Shaping a nanobody against a Straboviridae glutaredoxin

The target is a glutaredoxin from Straboviridae: MITIYGIPEEVGRCYSCKEAVRLCNEYGIEYKFIPVLYNTEDGFDYHRDTIISLAKLLNKQNLSIMYPQIFIDDKPVGGLSGLKSYIGDIYE

The binder is a nanobody with this starting sequence: QVQLQESGGGLVQPGGSLRLSCAASGFTFNDMLMSWVRQAPGEGREWVSSILPTTGTPTYADSVKGRFTIARDNVKNTLYLLMDSLKSDDTAVYYCARKDILYPGRYTSWGQGTQVTVSS

Computed backbone of the complex, before any changes:
């Protein structure tokens, strides 16, 4: 079970977020995408409680987080490069 | 300490162009949503444009679409607003603004503003 915290395509471009999803689909890996930002009529805004929860999972003392943040079986692997390493170890 | 400092305002004729800059410090600029907000004399604050962290997907108020361009330089920690085809209705103080993640729906950090005056 892979969990991806990121910027969804309907909000904006995030190459690493899109590529992480693409890789999960390519290898038939079950995943969950959790958005951290959303569109408003007056721009964008943060999903506050999601980001607070993510910061706790990453053991961070602040909310300054780069996206995507990827978890495999509830363990953080970092961003896209961490996912690629996992896929390489398991499927290639 | 969060600090935002706008510059680049001035007096221009209708149809003219300006580039506003906002120097940012005291936070991880690259990770934060940034916005431009303006206030005309005797009016409330009006959202102009916002730009996503890192990749910089922009969004604009309908009143400025096609004329204004927001940009960010994550190396220099600087936010920009490129304003073209300026109209008298664009006369305002322009503020660089940041939302705190803890307080969705409001701007918690502001610069001092830079005056833009469009007059024939």
């Amino acid at each position: 079970m892979i969990t991806i915290y990121g910027i969804p395509e309907e909000v904006g471009r995030c190459y690493s977020c899109k590529e992480a999803v693409r890789l999960c689909n390519e290898y038939g890996i079950e995943y969950k995408f959790i958005p951290v930002l959303y569109n408003t009529e007056d721009g964008f805004d943060y999903h506050r409680d999601t980001i607070i929860s993510l910061a706790k999972l990453l053991n961070k003392q602040n909310l300054s987080i780069m996206y995507p943040q990827i978890f495999i079986d509830d363990k953080p692997v970092g961003g896209l490069s961490g996912l690629k390493s996992y896929i390489g170890d398991i499927y290639e | 300490q969060v600090q935002l400092q706008e510059s680049g305002g001035g007096l221009v004729q209708p149809g003219g162009s300006l580039r506003l800059s906002c120097a940012a410090s005291g936070f991880t600029f690259n990770d934060m949503l940034m916005s431009w907000v303006r206030q005309a004399p005797g009016e409330g604050r009006e959202w102009v444009s916002s730009i996503l962290p890192t990749t910089g997907t922009p969004t604009y108020a309908d009143s400025v679409k096609g004329r204004f361009t927001i940009a960010r330089d994550n190396v220099k920690n600087t936010l920009y607003l490129l304003m073209d085809s300026l109209k008298s209705d664009d006369t305002a103080v322009y503020y660089c603004a940041r939302k705190d993640i803890l307080y969705p729906g409001r701007y918690t950090s502001w610069g001092q503003g830079t005056q833009v005056t469009v007059s024939s």

Numbering runs sequentially along each chain, with no antibody scheme, and residues belong to the nanobody unless marked as the target's. The site centers on the target strand F44, D45 and Y46, with nearby loops and a helix around it. In CDR1, D31 meets target S64 and L33 lies against the strand. Framework W47 and CDR2 cover target D42 to F44, and CDR2 also reaches target V11 to R13. CDR3 spans from the strand to target R48, I51, I52 and L63.

All structures and outcomes here are a prediction model's judgments, and none comes from an experiment. Each trial mutates the parent, meaning the best design so far, and is compared with it.

Trial 1 combines D31N with T108S and ranks higher, so the variant becomes the parent. N31 keeps the hydrogen bond to target S64 while shedding a negative charge and the packing against that serine. Position 108 has no steady target contact before or after. Elsewhere, K99 trades its contacts with target F44 and D45 for packing against target Y46. These shifts do not clearly explain the gain, and neither mutation can be credited alone.

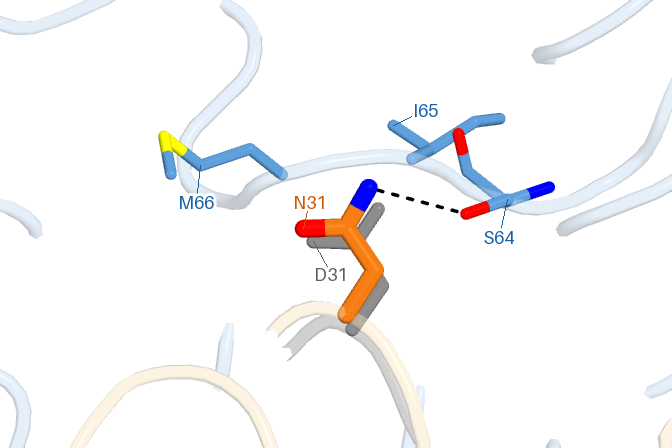
D31N is shown beside target S64, I65 and M66, with the old side chain gray, the new one orange and target residues blue. Throughout, dashed lines are the polar contacts of just the one model drawn; some don't hold up in repeat predictions, and the text doesn't count them.

In trial 2, L33H and P58R give a large predicted loss. L33 rests against target F44 and Y46 and makes a backbone hydrogen bond to the latter, whereas P58 only grazes target F44. The variant cannot be placed reliably. A polar histidine may suit the aromatic patch poorly, although removing the proline could also loosen CDR2.

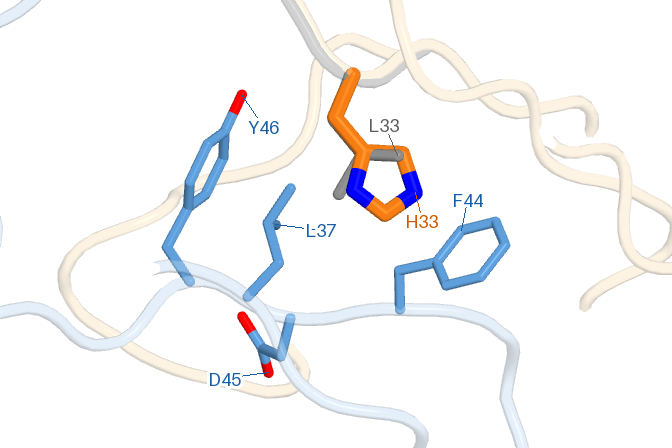
L33H is overlaid on the parent's pose near target F44 and Y46.

Trial 3 makes L52R alone, and the design ranks far lower. The parent's leucine fits against target V11, G12 and F44, but the arginine variant has no dependable modelled position. A long side chain ending in a broad, charged group is probably hard to accommodate on this largely nonpolar surface.

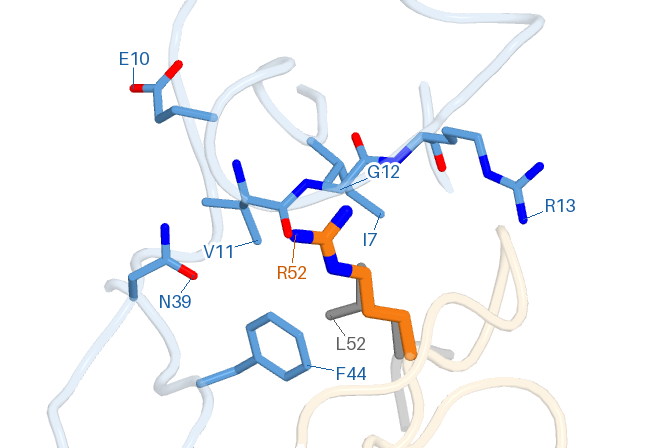
L52R is superimposed on the parent's pose among target V11, G12 and F44.

Trial 4 pairs L33G with L52K and is less likely to bind, by the model. G33 retains the backbone hydrogen bond to target Y46 but has no side chain to cover the aromatic rings. K52 lies along target V11, L37 and F44, hydrogen bonding to target N39 and the target V11 backbone. Those polar partners may explain why lysine is accommodated here. M32 and P53 gain packing while T59, K99 and P104 lose some, so the cost is hard to assign.

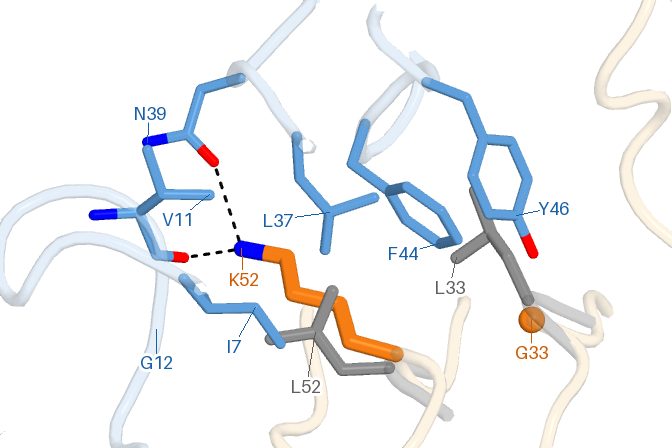
L33G and L52K appear with target V11, L37, N39, F44 and Y46.

M32A and T59Y, in trial 5, are predicted to destabilize the complex greatly. M32 only brushes target Y46 and S64, while T59 sits against target G43 and F44. No trustworthy arrangement emerges for the variant. Tyrosine may be too large so near the target backbone, though the loss of methionine could also matter.

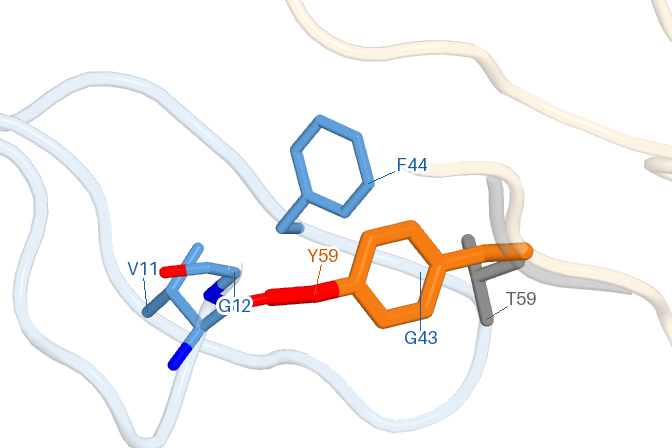
T59Y is shown beside target G43 and F44.

Trial 6 introduces L102I and P104L, and ranks far lower. In the parent, L102 contacts target I52 and L63 and hydrogen bonds through its backbone to target R48, on which P104 also leans. The new contacts are uncertain. Both replacements remain hydrophobic, which suggests a problem with side-chain shape or CDR3 conformation.

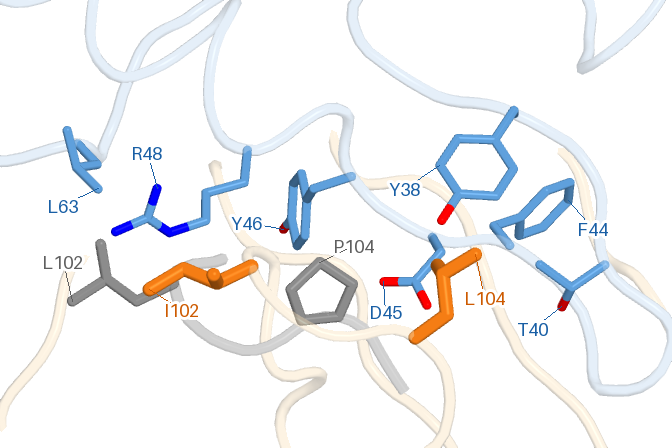
L102I and P104L are laid over the parent's pose near target D45, R48 and L63.

With G105P, trial 7 brings a large predicted loss. The G105 backbone forms a hydrogen bond to target D45, and the model cannot confidently dock the proline variant. Proline lacks an amide hydrogen and permits few backbone angles, so it may break that bond or distort the loop.

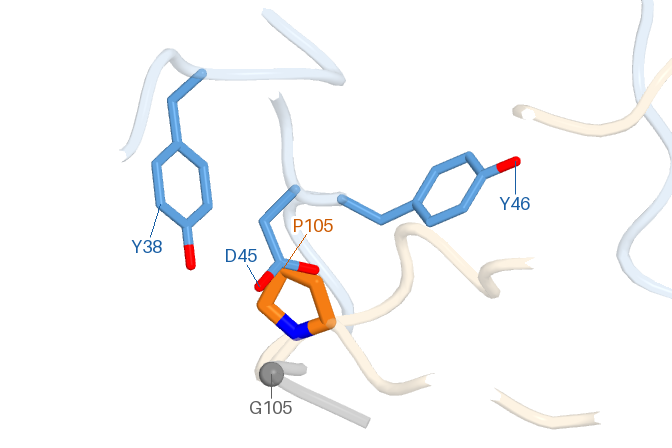
G105P is set on the parent's pose beside target Y38, D45 and Y46.

Trial 8 tests T59L, which leaves the nanobody much less likely to bind, by the model. Threonine's packing against target G43 and F44 gives way to an uncertain interface. This single mutation shows that position 59 matters on its own. Together with the tyrosine variant, it suggests a need for a small side chain, perhaps a polar one.

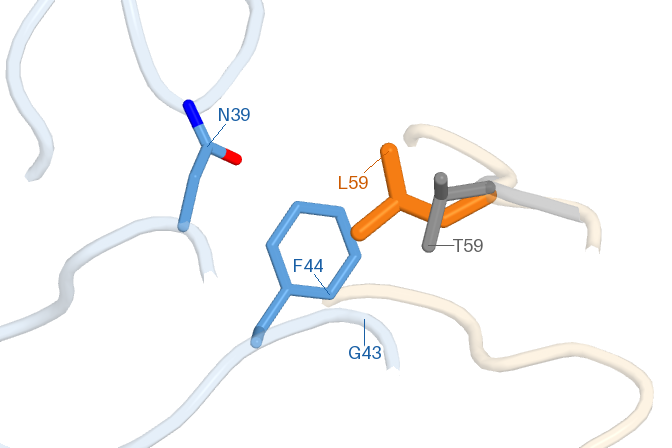
T59L is overlaid on the parent's pose near target N39, G43 and F44.

Trial 9, S50Y with D100L, ranks far lower. S50 is tucked against target F44, and D100 makes only glancing contact with target D45 and Y46. With no reliable complex to inspect, plausible causes are crowding by the tyrosine ring and a change in CDR3 shape when aspartate is removed.

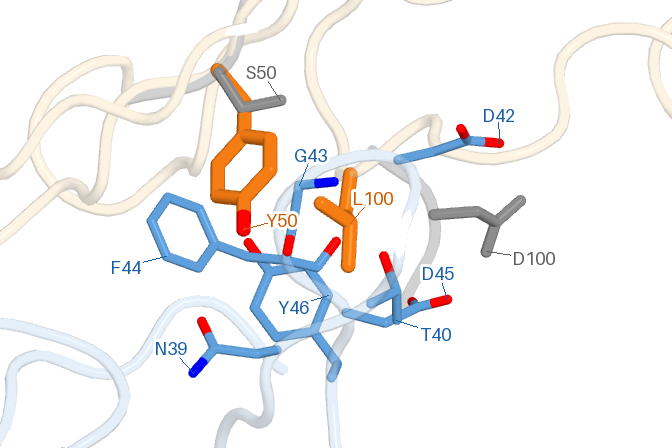
S50Y and D100L are placed on the parent's pose along target G43, F44, D45 and Y46.

In trial 10, T54V and P104Y are predicted to destabilize the complex severely. T54 has no persistent contact with the target, whereas P104 meets target R48. The variant's placement is unresolved. Exchanging a compact, rigid proline for a bulky aromatic residue could disturb CDR3, but an effect of T54V cannot be excluded.

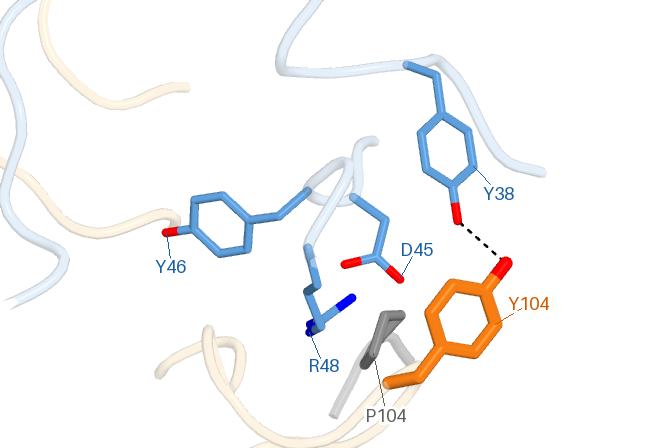
P104Y appears with target Y38, D45, Y46 and R48.

Trial 11 makes only P104A, and the result is a large predicted loss. Again the packing against target R48 is replaced by no convincing interface. Alanine is small, so excess bulk cannot explain every loss at this position. More likely the proline ring matters, both as a contact and as a brace for the loop.

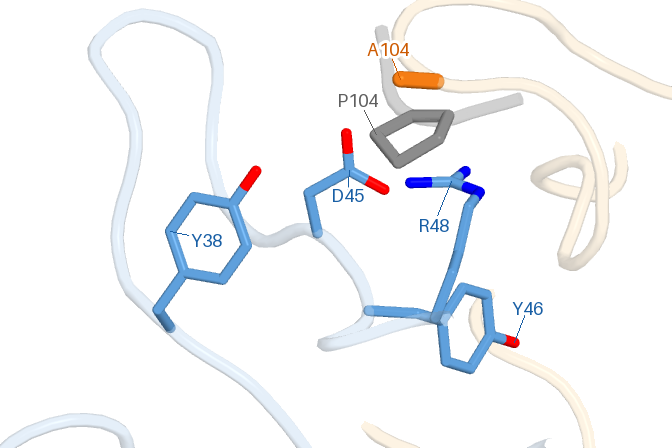
P104A is shown near target Y38, D45, Y46 and R48.

L52F and I101N together rank far lower in trial 12. Besides altering the leucine beside target V11 and F44, the pair removes an isoleucine nestled among target Y46, I51 and L63. The variant's contacts cannot be read with confidence. Phenylalanine may crowd the first site, and a polar amide would be costly to bury in the second.

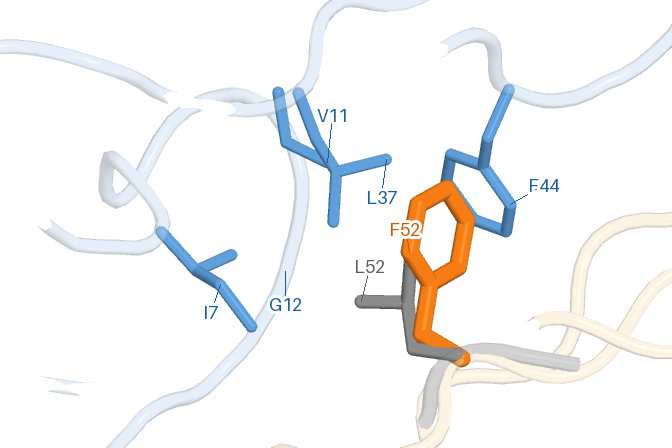
L52F is superimposed on the parent's pose among target V11, L37 and F44.

Trial 13 introduces L33D and, by the model, makes binding far less likely. Leucine covers target F44 and Y46, while the aspartate variant finds no well-defined position. The probable reason is that hydrophobic contact is lost and a carboxylate would have to give up water beside two aromatic rings.

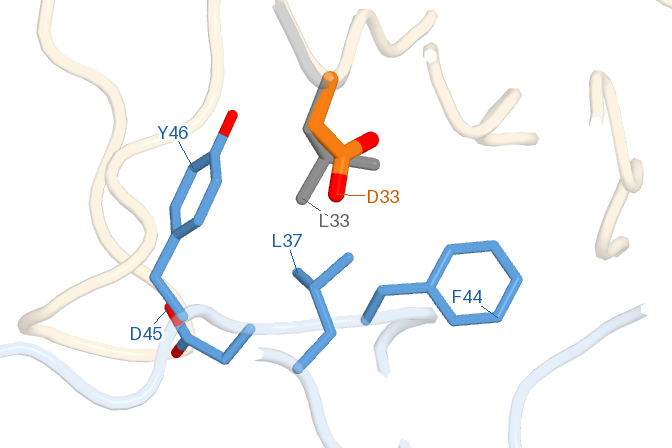
L33D is laid over the parent's pose beside target F44, D45 and Y46.

For trial 14, S50V and D100N produce a large predicted loss. The parent's contact between S50 and target F44, and the marginal ones of D100, have no dependable counterpart in the variant. Branched, nonpolar valine may fit poorly where serine sits, or the charge of D100 may support CDR3. The pair does not separate these possibilities.

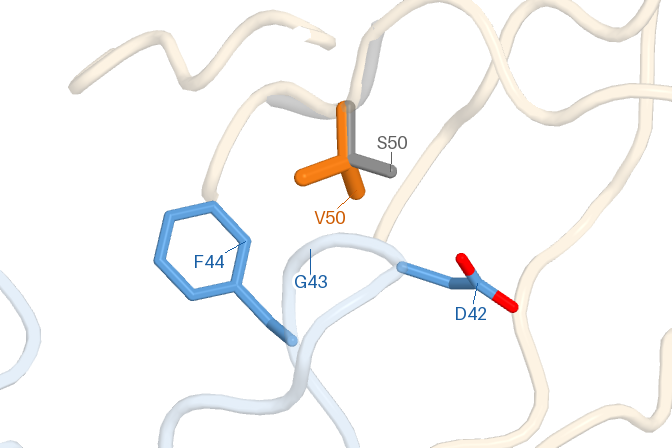
S50V is set on the parent's pose near target D42, G43 and F44.

Trial 15 combines S50R and I51W, and ranks far lower. Both original residues lie by target F44, though the nanobody's I51 hardly reaches it. The model offers no credible complex for the variant. Arginine may overfill the space at position 50, and tryptophan may disrupt the nanobody's own packing beneath CDR2.

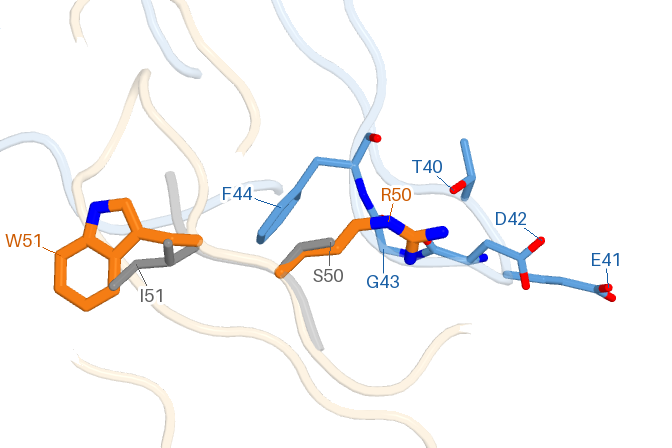
S50R and I51W are overlaid on the parent's pose beside target D42, G43 and F44.

Trial 16, with L52V and I101V, is predicted to destabilize the complex greatly. V52 keeps contact with target F44 and picks up target L37, but no longer reaches target V11 or G12. V101 still touches target Y46, I51 and L63. Each side chain is a carbon smaller, so looser packing is plausible, although the contacts only partly explain so large a drop.

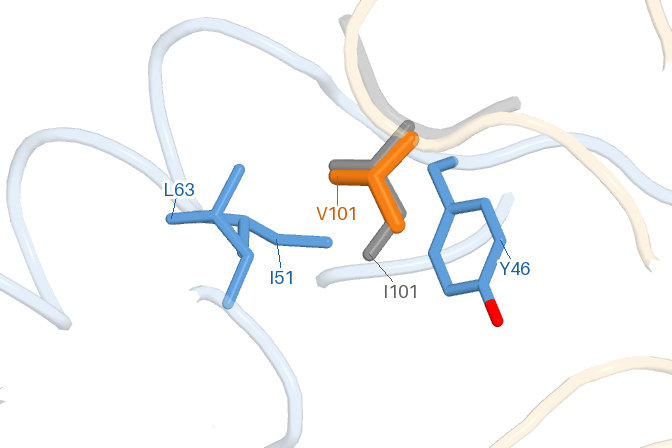
I101V appears among target Y46, I51 and L63.

In trial 17, S50D and T55E yield a predicted gain, and both pass into the parent. D50 preserves the packing against target F44, extends it to target G43 and adds a hydrogen bond to the target F44 backbone. Unlike the earlier replacements, aspartate offers a short hydrogen bond acceptor, which may be why it fits. T55 made a hydrogen bond to the target R13 backbone. E55 bonds to that residue through its own backbone, lies along target R13, C14 and Y15, and hydrogen bonds to the target Y15 backbone.

Carboxylates pair well with exposed backbone amides, so either mutation or both may contribute. Nearby, K99 regains its bond to target F44 but leaves target Y46, M32 and P104 add packing, and W47 loses a hydrogen bond to target D42.

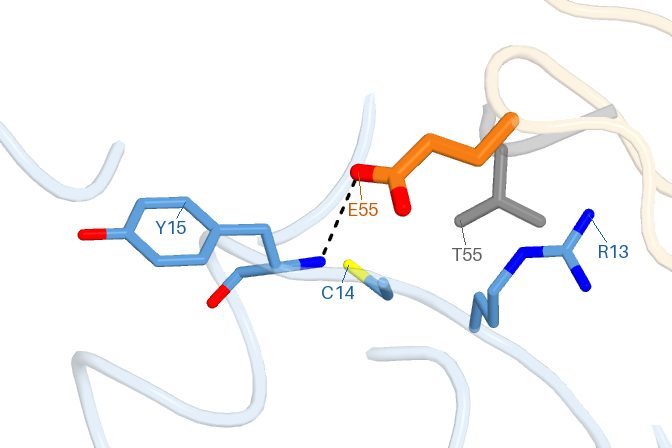
T55E is shown with target R13, C14 and Y15.

Trial 18 puts L52Y into this parent and ranks far lower. Leucine's contacts with target V11, G12 and F44 give way to a complex that cannot be modelled with confidence. The ring is probably too bulky. Since the valine and charged variants also lost ground, the site appears to favor leucine's particular size and shape.

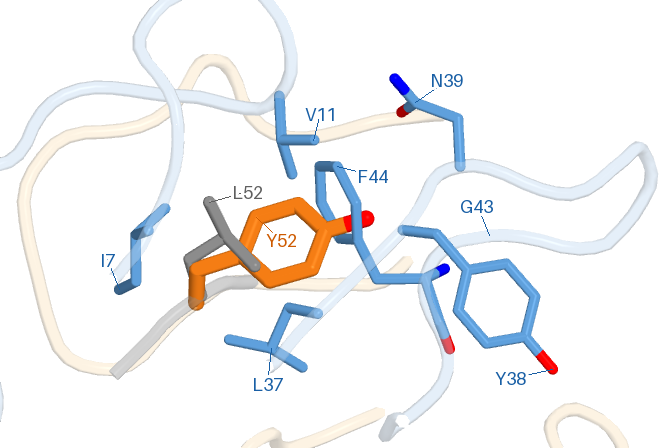
L52Y is superimposed on the parent's pose near target V11, L37 and F44.

Trial 19 makes L33I, which is predicted to stabilize the complex and is kept. Like leucine, isoleucine lies against target F44, D45 and Y46 and holds the backbone hydrogen bond to target Y46. Around it, L52 takes over from P53 in touching target L37, K99 returns to target Y46, and M32 leaves target S64. The unchanged partners at position 33 do not explain the gain, but branching nearer the backbone may give a snugger fit.

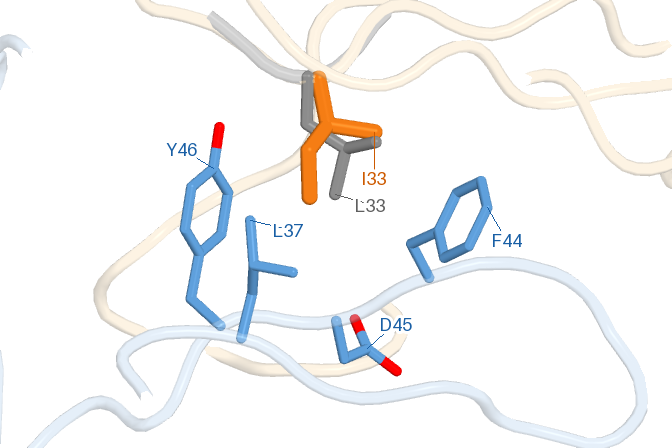
L33I appears beside target L37, F44, D45 and Y46.

The best design carries D31N, L33I, S50D, T55E and T108S, ranks far higher than the start, and has a confidently predicted interface. Its sequence is: QVQLQESGGGLVQPGGSLRLSCAASGFTFNNMIMSWVRQAPGEGREWVSDILPTEGTPTYADSVKGRFTIARDNVKNTLYLLMDSLKSDDTAVYYCARKDILYPGRYSSWGQGTQVTVSS

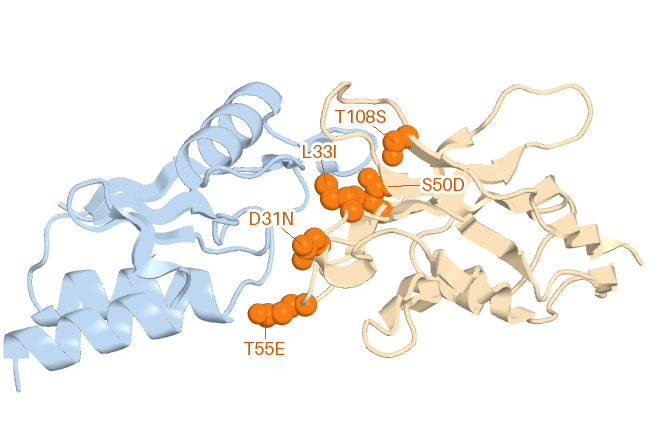
The final complex is shown with the target pale blue, the nanobody pale orange and the side chains that differ from the start as orange spheres.

Against this target, the predictions favor closely fitted aliphatic side chains around target F44 and Y46. Isoleucine at 33 spans both rings, leucine at 52 sits among target V11, L37 and F44, and I101 and L102 cover the patch formed by target Y46, I51, I52 and L63. Around this core they favor polar groups that meet the target's backbone: N31 at target S64, D50 and K99 at target F44, E55 at target Y15, and T57 at target R13. The evidence for N31, D50 and E55 comes from paired mutations, while K99, T57 and the packing of W47 rest on modelled contacts alone.

The predictions also favor keeping the small T59 against target G43 and F44, and P104 and G105 beside target D45. They argue against a carboxylate at 33, arginine or an aromatic ring at 52, a larger residue at 59, and removing the proline at 104 or adding one at 105. Less directly, the paired trials warn against bulky or nonpolar replacements at 50 and against shortening the core side chains or making them polar.